# Substitutions in an antibody Fv against a Mobilicoccus DUF3263 domain-containing protein

Target sequence: MRRPYRSPGLSDRDREVIEIERRWGPGPSATPMKLDEAQERLGLDARSYTLVVNSLIDDPSAHAADPETMASLRQIRDAHRERHRPN

Starting Fv: VH: QVQLQQPGAELVKPGASVKVSCKASGYDFSQSLLYWVKQRPGQGLEWIGRIFLFRDSINYNQKFKGKATLTVDKSSSTAYMQLSSLTSEDSAVYYCAIYAREGDPVENYWGQGTSVTVSS VL: DIVMTQSQKFMSTSVGDRVSVTCKASQNILDLLAWYQQKPGQSPKALIYSADYRYSGVPDRFTGSGSGTDFTLTISNVQSEDLAEYFCQQLVSSPYTFGAGTKLELK

Predicted structure:
Amino acid sequence: MRRPYRSPGLSDRDREVIEIERRWGPGPSATPMKLDEAQERLGLDARSYTLVVNSLIDDPSAHAADPETMASLRQIRDAHRERHRPN
Amino acid sequence: QVQLQQPGAELVKPGASVKVSCKASGYDFSQSLLYWVKQRPGQGLEWIGRIFLFRDSINYNQKFKGKATLTVDKSSSTAYMQLSSLTSEDSAVYYCAIYAREGDPVENYWGQGTSVTVSS
Amino acid sequence: DIVMTQSQKFMSTSVGDRVSVTCKASQNILDLLAWYQQKPGQSPKALIYSADYRYSGVPDRFTGSGSGTDFTLTISNVQSEDLAEYFCQQLVSSPYTFGAGTKLELK
């Protein structure tokens, strides 16, 4: 009997995106490597990858799967938004 | 300390090939993206291609397919770029450069460049 | 290929001045733009990533700005060691193209 590869809370693509963020680091300086890997492995362009990450930051299942990576990503997103606050 | 050691110069004849080395140290070579850039005098920078060391994956600028061949020797932490069928248009300085993961000593670094001169 | 245009090939300045180097992308590249400095006889040195983040060790007089297609590198209080050529690069899609460069010179 084959066991399932993933729990129902996250897609395979979602899990791979979390893994990419964990591998390179959640900070913006690692973005070129993360986007290159995402495009090659997952077929995600830069805009799509960014949308997936932002969706996962707000997803309780992502935080359950990798609490440390997701907390760091949320902190970085929040700092970036404050840095670029329009008024 | 991160280093990307390249030979300073290569003098080659038209029609021959040359293999430019880039020996890496001071960071996790296997978890990096290494790329090559061409610069001719008075010209801008041209991105040639990259090796995604983590996956042994290579991607080329279409302009350089057939001209450049990228390889790596992981046991010596050395990347190579072979340029084939050399002409005077290939005379340039060639840089290897890296992106490394967040938290490594540097996240972007460039070698000192190799001056390739194609002459009779 | 995404074309990166630096409309000024040369810019004249004086020590202590404020100068802005511009870069325009042929299509939206989000904020995925880097700036490099190259001094004569040296390899490029990365200054800015993601449009407006400084790499460690880059003086705070270097400021990146912009998003989408229009980007600027501003150098405040220009120092003599800042006289170099400056290149932008897009990092949104392969091939990761550069601008043709802007050489900063003394008046």
């Amino acid at each position: 009997m084959r066991r399932p590869y993933r729990s129902p809370g996250l897609s395979d693509r979602d899990r791979e995106v979390i893994e990419i963020e964990r591998r390179w680091g959640p900070g913006p300086s690692a973005t070129p490597m993360k986007l290159d890997e995402a495009q090659e492995r997952l077929g995600l362009d830069a805009r799509s990858y960014t949308l997936v990450v932002n969706s996962l930051i707000d997803d309780p299942s992502a935080h359950a799967a990798d609490p440390e990576t997701m907390a760091s990503l949320r902190q970085i997103r929040d700092a970036h938004r404050e840095r670029h606050r329009p008024n | 300390q991160v280093q990307l050691q390249q030979p300073g110069a290569e003098l080659v004849k038209p029609g021959a090939s040359v293999k430019v080395s880039c020996k890496a140290s001071g960071y996790d070579f296997s978890q990096s993206l290494l790329y090559w850039v061409k610069q001719r005098p008075g010209q801008g920078l041209e991105w040639i291609g990259r090796i995604f060391l983590f996956r042994d994956s290579i991607n080329y600028n279409q302009k350089f397919k057939g001209k450049a061949t990228l390889t790596v020797d992981k046991s010596s932490s050395t990347a190579y770029m072979q340029l084939s069928s050399l002409t005077s248009e290939d005379s340039a300085v060639y840089y290897c450069a890296i992106y490394a993961r967040e938290g490594d000593p540097v996240e972007n670094y460039w070698g000192q460049g190799t001056s390739v001169t194609v002459s009779s | 290929d995404i074309v990166m245009t630096q409309s000024q090939k040369f810019m004249s300045t004086s020590v202590g001045d404020r100068v802005s180097v511009t870069c325009k992308a042929s299509q939206n590249i989000l904020d995925l733009l880097a700036w490099y400095q190259q001094k004569p006889g040296q390899s490029p040195k990365a200054l800015i990533y993601s449009a407006d983040y400084r790499y460690s060790g880059v003086p705070d007089r270097f400021t990146g700005s912009g998003s989408g297609t229009d980007f600027t590198l501003t150098i405040s209080n220009v120092q003599s060691e800042d006289l170099a050529e400056y290149f932008c690069q897009q990092l949104v899609s392969s091939p990761y193209t550069f601008g043709a460069g802007t050489k900063l010179e003394l008046k």

The site centres on the target's helical residues P32 to R41, which include the acidic D36, E37 and E40. It also takes in W24, the loop around P28, and helical patches near A46 and R83.

Binder residues are marked heavy or light, and unmarked residues belong to the target. Numbering is sequential along each chain. All structures and binding effects are a model's predictions, not measurements.

## Heavy R50->I, light Y96->N

True or false: these substitutions weaken predicted binding.

Result: True, it is predicted to weaken. Heavy R50 in CDR-H2 forms salt bridges with D36 and E40, which isoleucine cannot replace. That loss is the likelier cause, since light 96 in CDR-L3 only grazes D36 either way. The starting design remains the current lead.

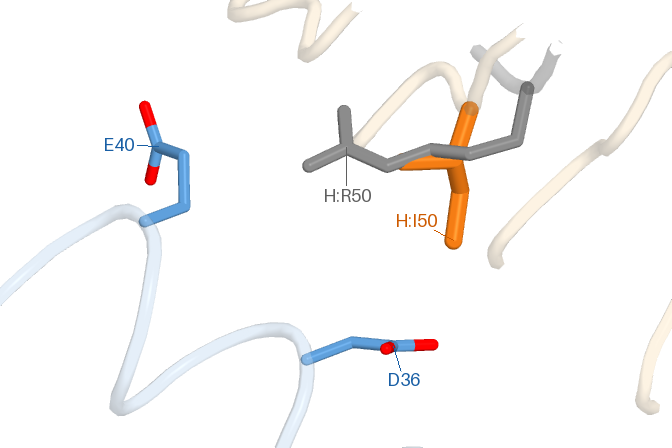
Heavy R50->I near D36 and E40, with the old side chain gray, the new one orange and target residues blue. Here and below, any dashes link polar atoms that lie close in one sampled model; the text counts only contacts that most of the models share.

## Heavy E107->D

What does heavy E107->D mean for binding?

Result: Predicted binding is about the same. The shorter CDR-H3 side chain loses its hydrogen bond to S29, but the heavy V106 backbone gains one, perhaps compensating. The substitution is not kept.

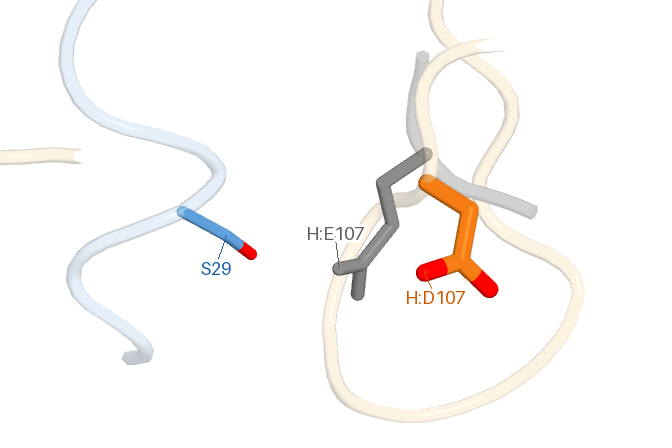
Heavy E107->D beside target S29.

## Heavy S32->T

Does the Fv bind better with heavy S32->T?

Result: No, it is modelled as about the same. Serine and threonine both merely brush W24 from CDR-H1, so the added methyl seems to have little to do. The current lead stands.

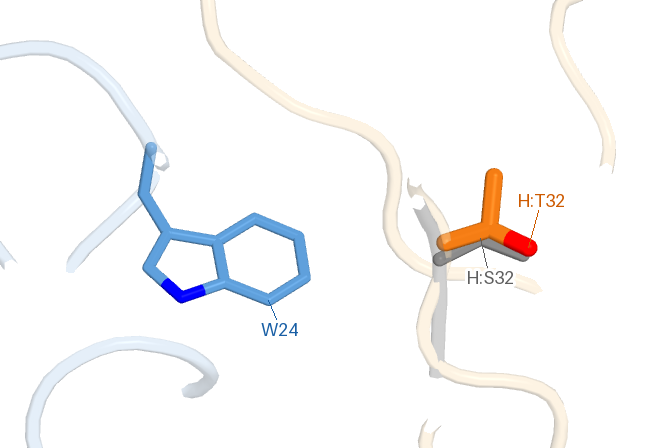
Heavy S32->T beside target W24.

## Light D52->Y, light L91->F

Does this pair improve binding, or is it a liability?

Result: It is a predicted liability and is dropped. Tyrosine gives up the CDR-L2 aspartate's salt bridge to R83 and hydrogen bond to H84. In CDR-L3, phenylalanine rests against P32, which leucine hardly reaches. The lost polar contacts plausibly outweigh that packing.

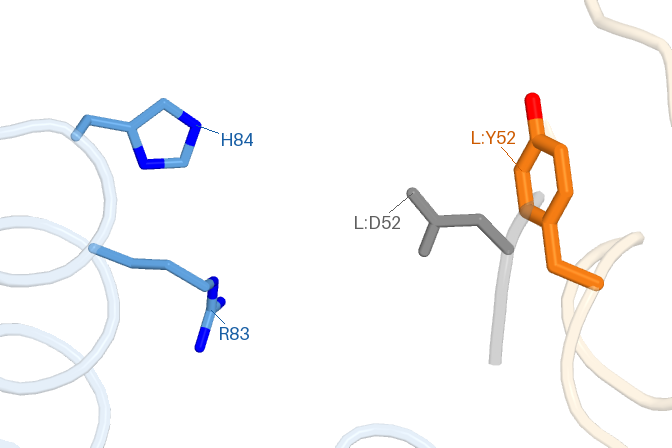
Light D52->Y with target R83 and H84.

## Heavy S57->R

Is the effect of heavy S57->R on affinity positive, negative or null?

Result: Essentially null, as computed. This CDR-H2 position trades a hydrogen bond to E40 for packing against it, and no salt bridge forms despite the opposite charges. Serine stays.

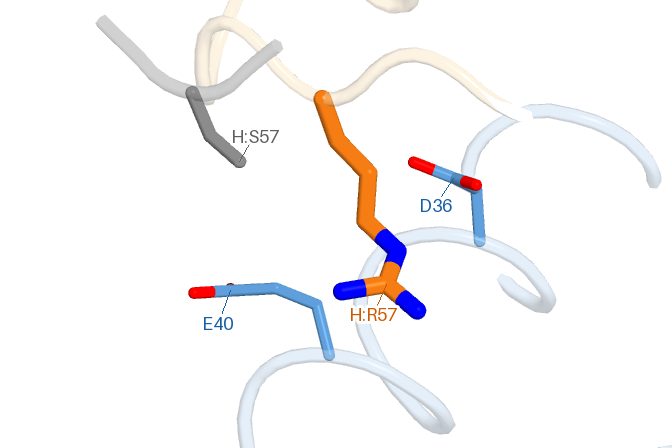
Heavy S57->R near target D36 and E40.

## Heavy Y99->L, light Y53->R

Could you tell me whether this pair is likely to hurt the interaction?

Result: Yes, it is expected to hurt. In CDR-H3, leucine keeps tyrosine's contact with M33 but loses P32. In CDR-L2, arginine keeps P28, loses the hydrogen bond to H80 and brings positive charge close to R83. Either change could be responsible, and neither is kept.

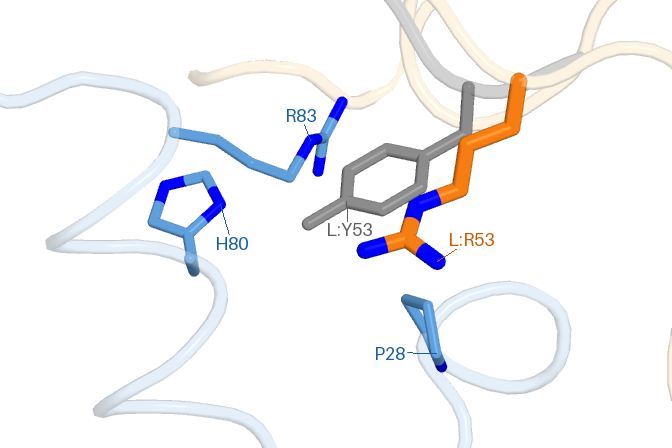
Light Y53->R among target P28, H80 and R83.

## Heavy S32->L, light L32->Y

True or false: this pair makes the Fv a weaker binder.

Result: False; predicted binding barely shifts. Tyrosine in CDR-L1 preserves packing against T31 and L35, reaches A46 and hydrogen-bonds to T50. Heavy L32 finds no stable partner, and heavy E102 loses its contacts around G25, possibly offsetting the gains. The current lead is unchanged.

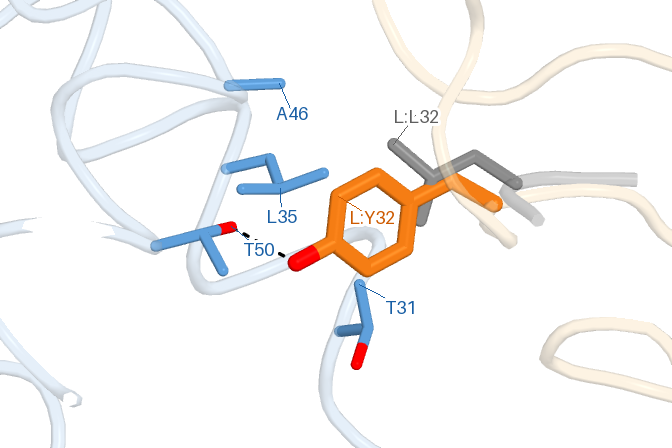
Light L32->Y with target T31, L35, A46 and T50.

## Heavy S57->T, light L32->R

How would you summarise this pair's effect?

Result: Reduced predicted binding, so both are discarded. Threonine retains the hydrogen bond to E40, while arginine retains T31 and L35 and adds a hydrogen bond to T50. These local contacts do not explain the decline, though heavy R55 losing its salt bridge to E40 may contribute.

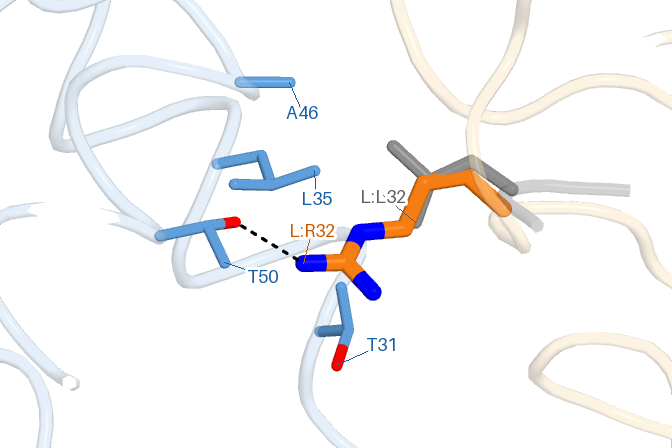
Light L32->R with target T31, L35, A46 and T50.

## Heavy R101->K, light Y96->K

Does the Fv bind better with these two lysines?

Result: Yes, it is predicted to bind better, and both enter the current lead. Heavy 101 in CDR-H3 lies against W24 as before. Light K96 forms a salt bridge with D36, which tyrosine scarcely touches. That charge pairing is the likelier source of the gain, although neither substitution is tested alone.

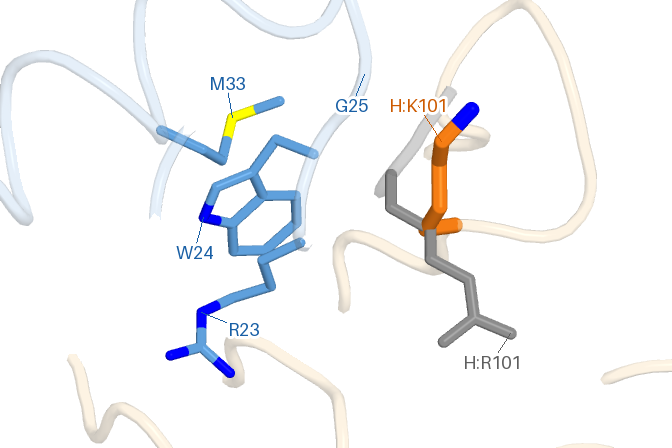
Heavy R101->K with target R23, W24, G25 and M33.

## Heavy R50->K, light Y53->K

Are these substitutions an improvement or a liability?

Result: Neither; they are modelled as neutral and are not adopted. Heavy K50 preserves the salt bridges to D36 and E40, suggesting that either positive side chain can serve. Light K53 sits against P28, as tyrosine does in the current lead.

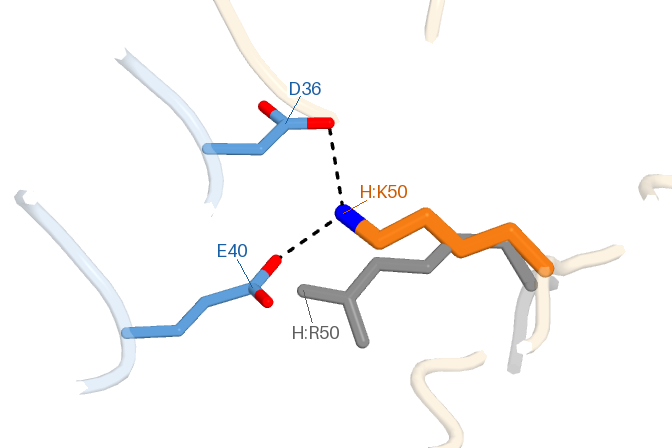
Heavy R50->K near target D36 and E40.

## Light L91->F

Is the effect of light L91->F alone positive, negative or null?

Result: Positive for predicted affinity, so it joins the current lead. Both side chains contact P32, but the larger ring may fit it more snugly. Packing also shifts elsewhere: heavy L33 gains P32, and heavy F52 gains W24 and M33. This points to light D52->Y as the problem in the earlier pairing, though the background differs.

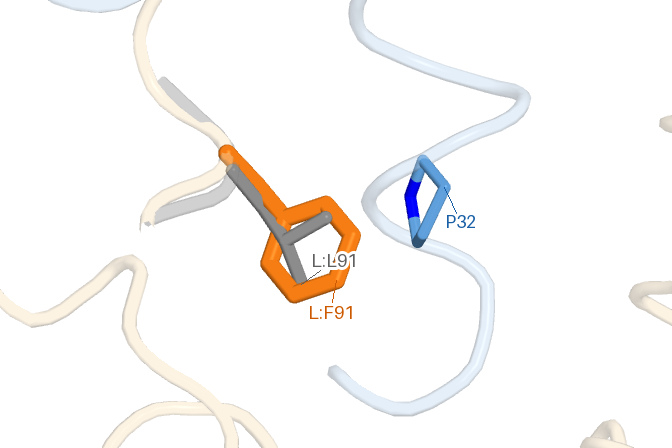
Light L91->F beside target P32, with the old binder laid onto the new pose.

## Heavy F52->Y

Would you expect heavy F52->Y to hurt the interaction?

Result: Yes, predicted binding falls, and phenylalanine stays. Its CDR-H2 ring nestles among W24, M33, D36 and E37. Tyrosine adds hydrogen bonds to W24 and E37 but loses D36, while heavy R55 switches from E40 to E37. Accommodating the hydroxyl may cost more than its bonds repay.

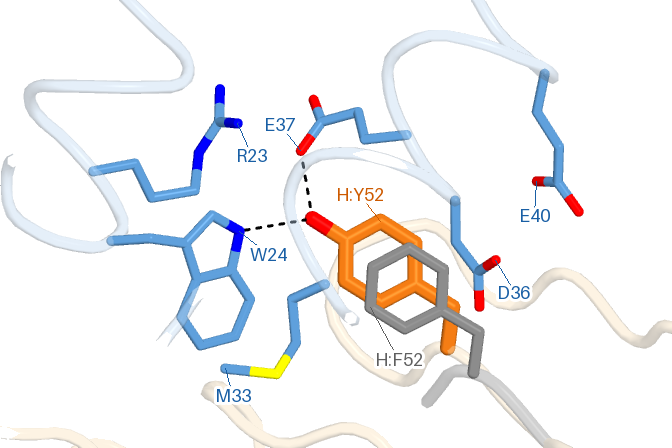
Heavy F52->Y among target R23, W24, M33, D36, E37 and E40.

## Heavy Q31->R

True or false: heavy Q31->R weakens binding.

Result: False; computed binding hardly moves. This CDR-H1 position keeps its packing against W24 and adds a hydrogen bond to the R23 backbone, apparently worth little. Glutamine is retained.

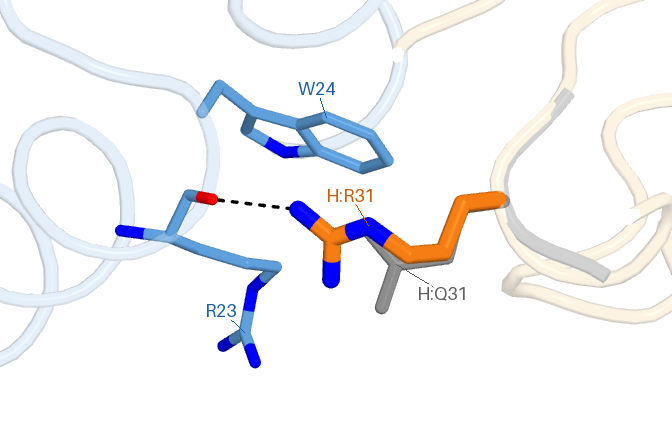
Heavy Q31->R beside target R23 and W24.

## Light L30->E, light L32->F

What is the consequence of these CDR-L1 substitutions?

Result: Predicted binding is essentially unaltered. Glutamate exchanges packing against R47 for a hydrogen bond to T50, and phenylalanine extends contact from L35 to T31 and A46. The trades may cancel, and neither is carried forward.

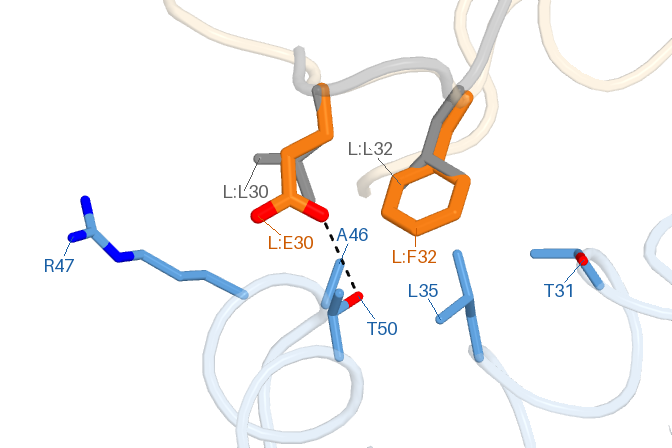
Light L30->E and light L32->F with target T31, L35, A46, R47 and T50.

## Heavy R50->N, light Y53->I

Does the Fv bind better after this step?

Result: No, it is predicted to bind worse, so the current lead holds. Asparagine offers a hydrogen bond to D36 in place of salt bridges to D36 and E40. Isoleucine keeps P28 but loses H80 and R83, and neighbouring light D52 loses its bonds to both. Either set of losses could matter.

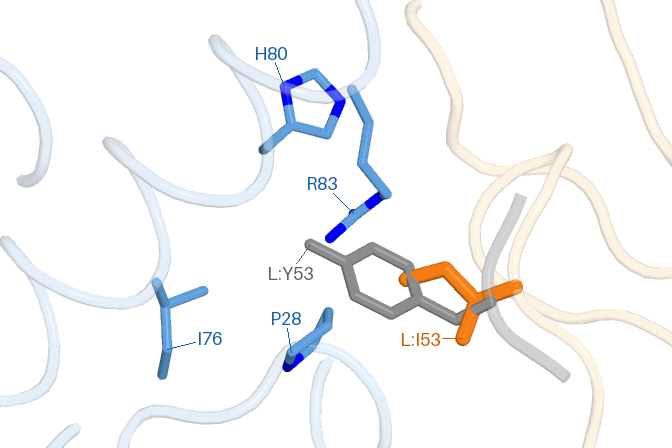
Light Y53->I with target P28, I76, H80 and R83.

## Heavy P105->Q

Does heavy P105->Q help, or is it a liability?

Result: Neither; the prediction is neutral. Both residues only skim S29 from CDR-H3, which probably explains the tolerance. Proline stays.

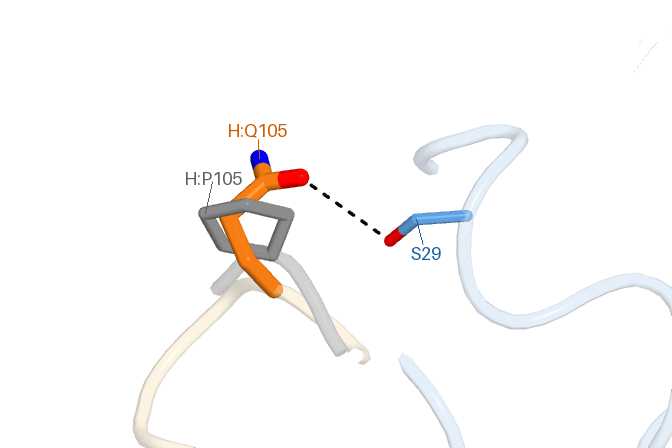
Heavy P105->Q beside target S29.

## Heavy S57->G, light L30->F

Is this step's effect on affinity positive, negative or null?

Result: Negative, as modelled, and the pair is set aside. Glycine removes the hydroxyl that bonds to E40, and heavy R55 also loses its salt bridge there. Phenylalanine leans on R47 much as leucine does, so the looser hold on E40 is a plausible but unproven cause.

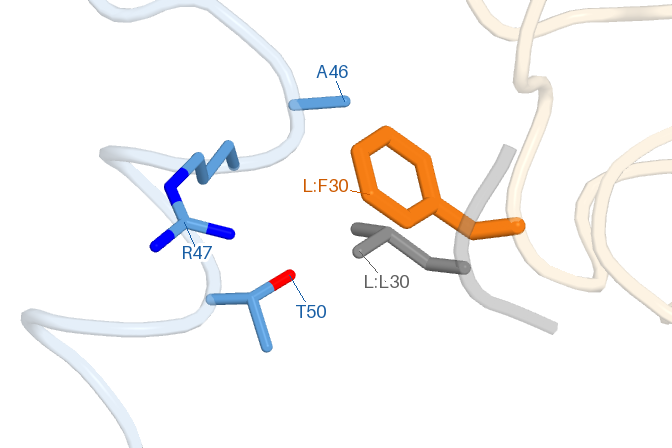
Light L30->F near target A46, R47 and T50.

## Heavy F52->Q, light Y53->K

Could you say whether this pair is likely to harm binding?

Result: Yes, predicted binding suffers, and neither is kept. Glutamine hydrogen-bonds to D36 but forfeits the ring's packing against W24, M33, D36 and E37. Lysine retains P28 without H80 or R83. Since light Y53->K is tolerated in an earlier pair, suspicion falls mainly on losing heavy F52.

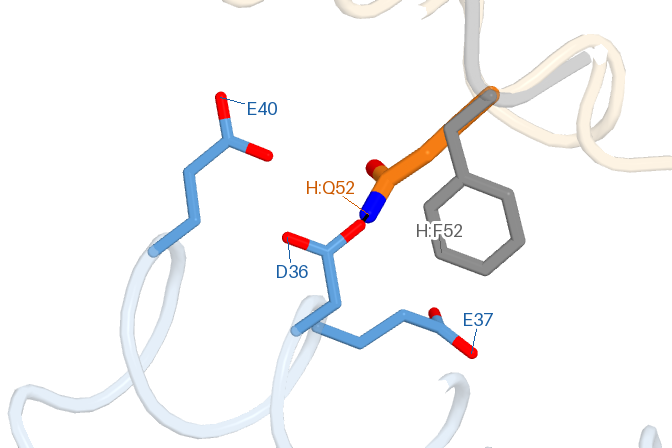
Heavy F52->Q near target D36, E37 and E40, with the old binder laid onto the new pose.

## Which design comes out best?

The best design carries heavy R101->K, light Y96->K and light L91->F. It is predicted to bind far better than the start, with a confidently modelled interface.

Final Fv: VH: QVQLQQPGAELVKPGASVKVSCKASGYDFSQSLLYWVKQRPGQGLEWIGRIFLFRDSINYNQKFKGKATLTVDKSSSTAYMQLSSLTSEDSAVYYCAIYAKEGDPVENYWGQGTSVTVSS VL: DIVMTQSQKFMSTSVGDRVSVTCKASQNILDLLAWYQQKPGQSPKALIYSADYRYSGVPDRFTGSGSGTDFTLTISNVQSEDLAEYFCQQFVSSPKTFGAGTKLELK

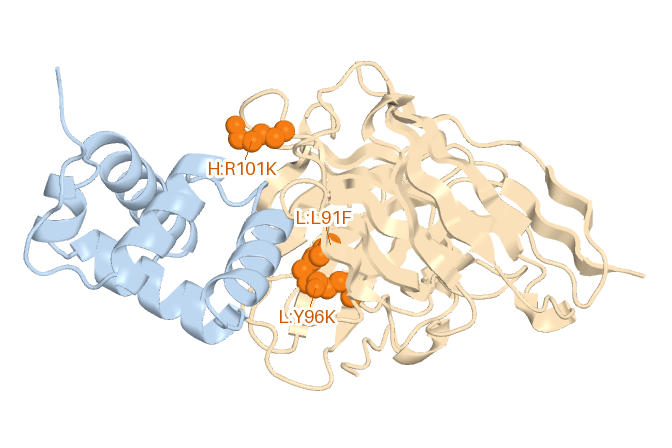
The final complex, with the target pale blue, the binder pale orange and the substituted side chains as orange spheres.

## What does this target want from a binder?

The predictions favor positive charge facing the acidic helix: arginine or lysine at heavy 50 for D36 and E40, and probably lysine at light 96 for D36. Heavy R55 and heavy S57 add contacts to E40.

They also favor nonpolar rings, with phenylalanine at light 91 against P32 and at heavy 52 against W24 and M33. Single substitutions support both choices. Evidence from pairs more tentatively supports keeping heavy Y99 by P32 and M33, and acidic light D52 opposite R83.

The changes to avoid are polar replacements for heavy F52 and, judging from pairs, uncharged residues at heavy 50 or light 52. Arginine at light 32 or light 53 and glycine at heavy 57 are also suspect. Extra hydrogen bonds to R23 or T50 bring no clear predicted gain in these designs, where matching charge and close packing around P32 to E40 appear to count for more.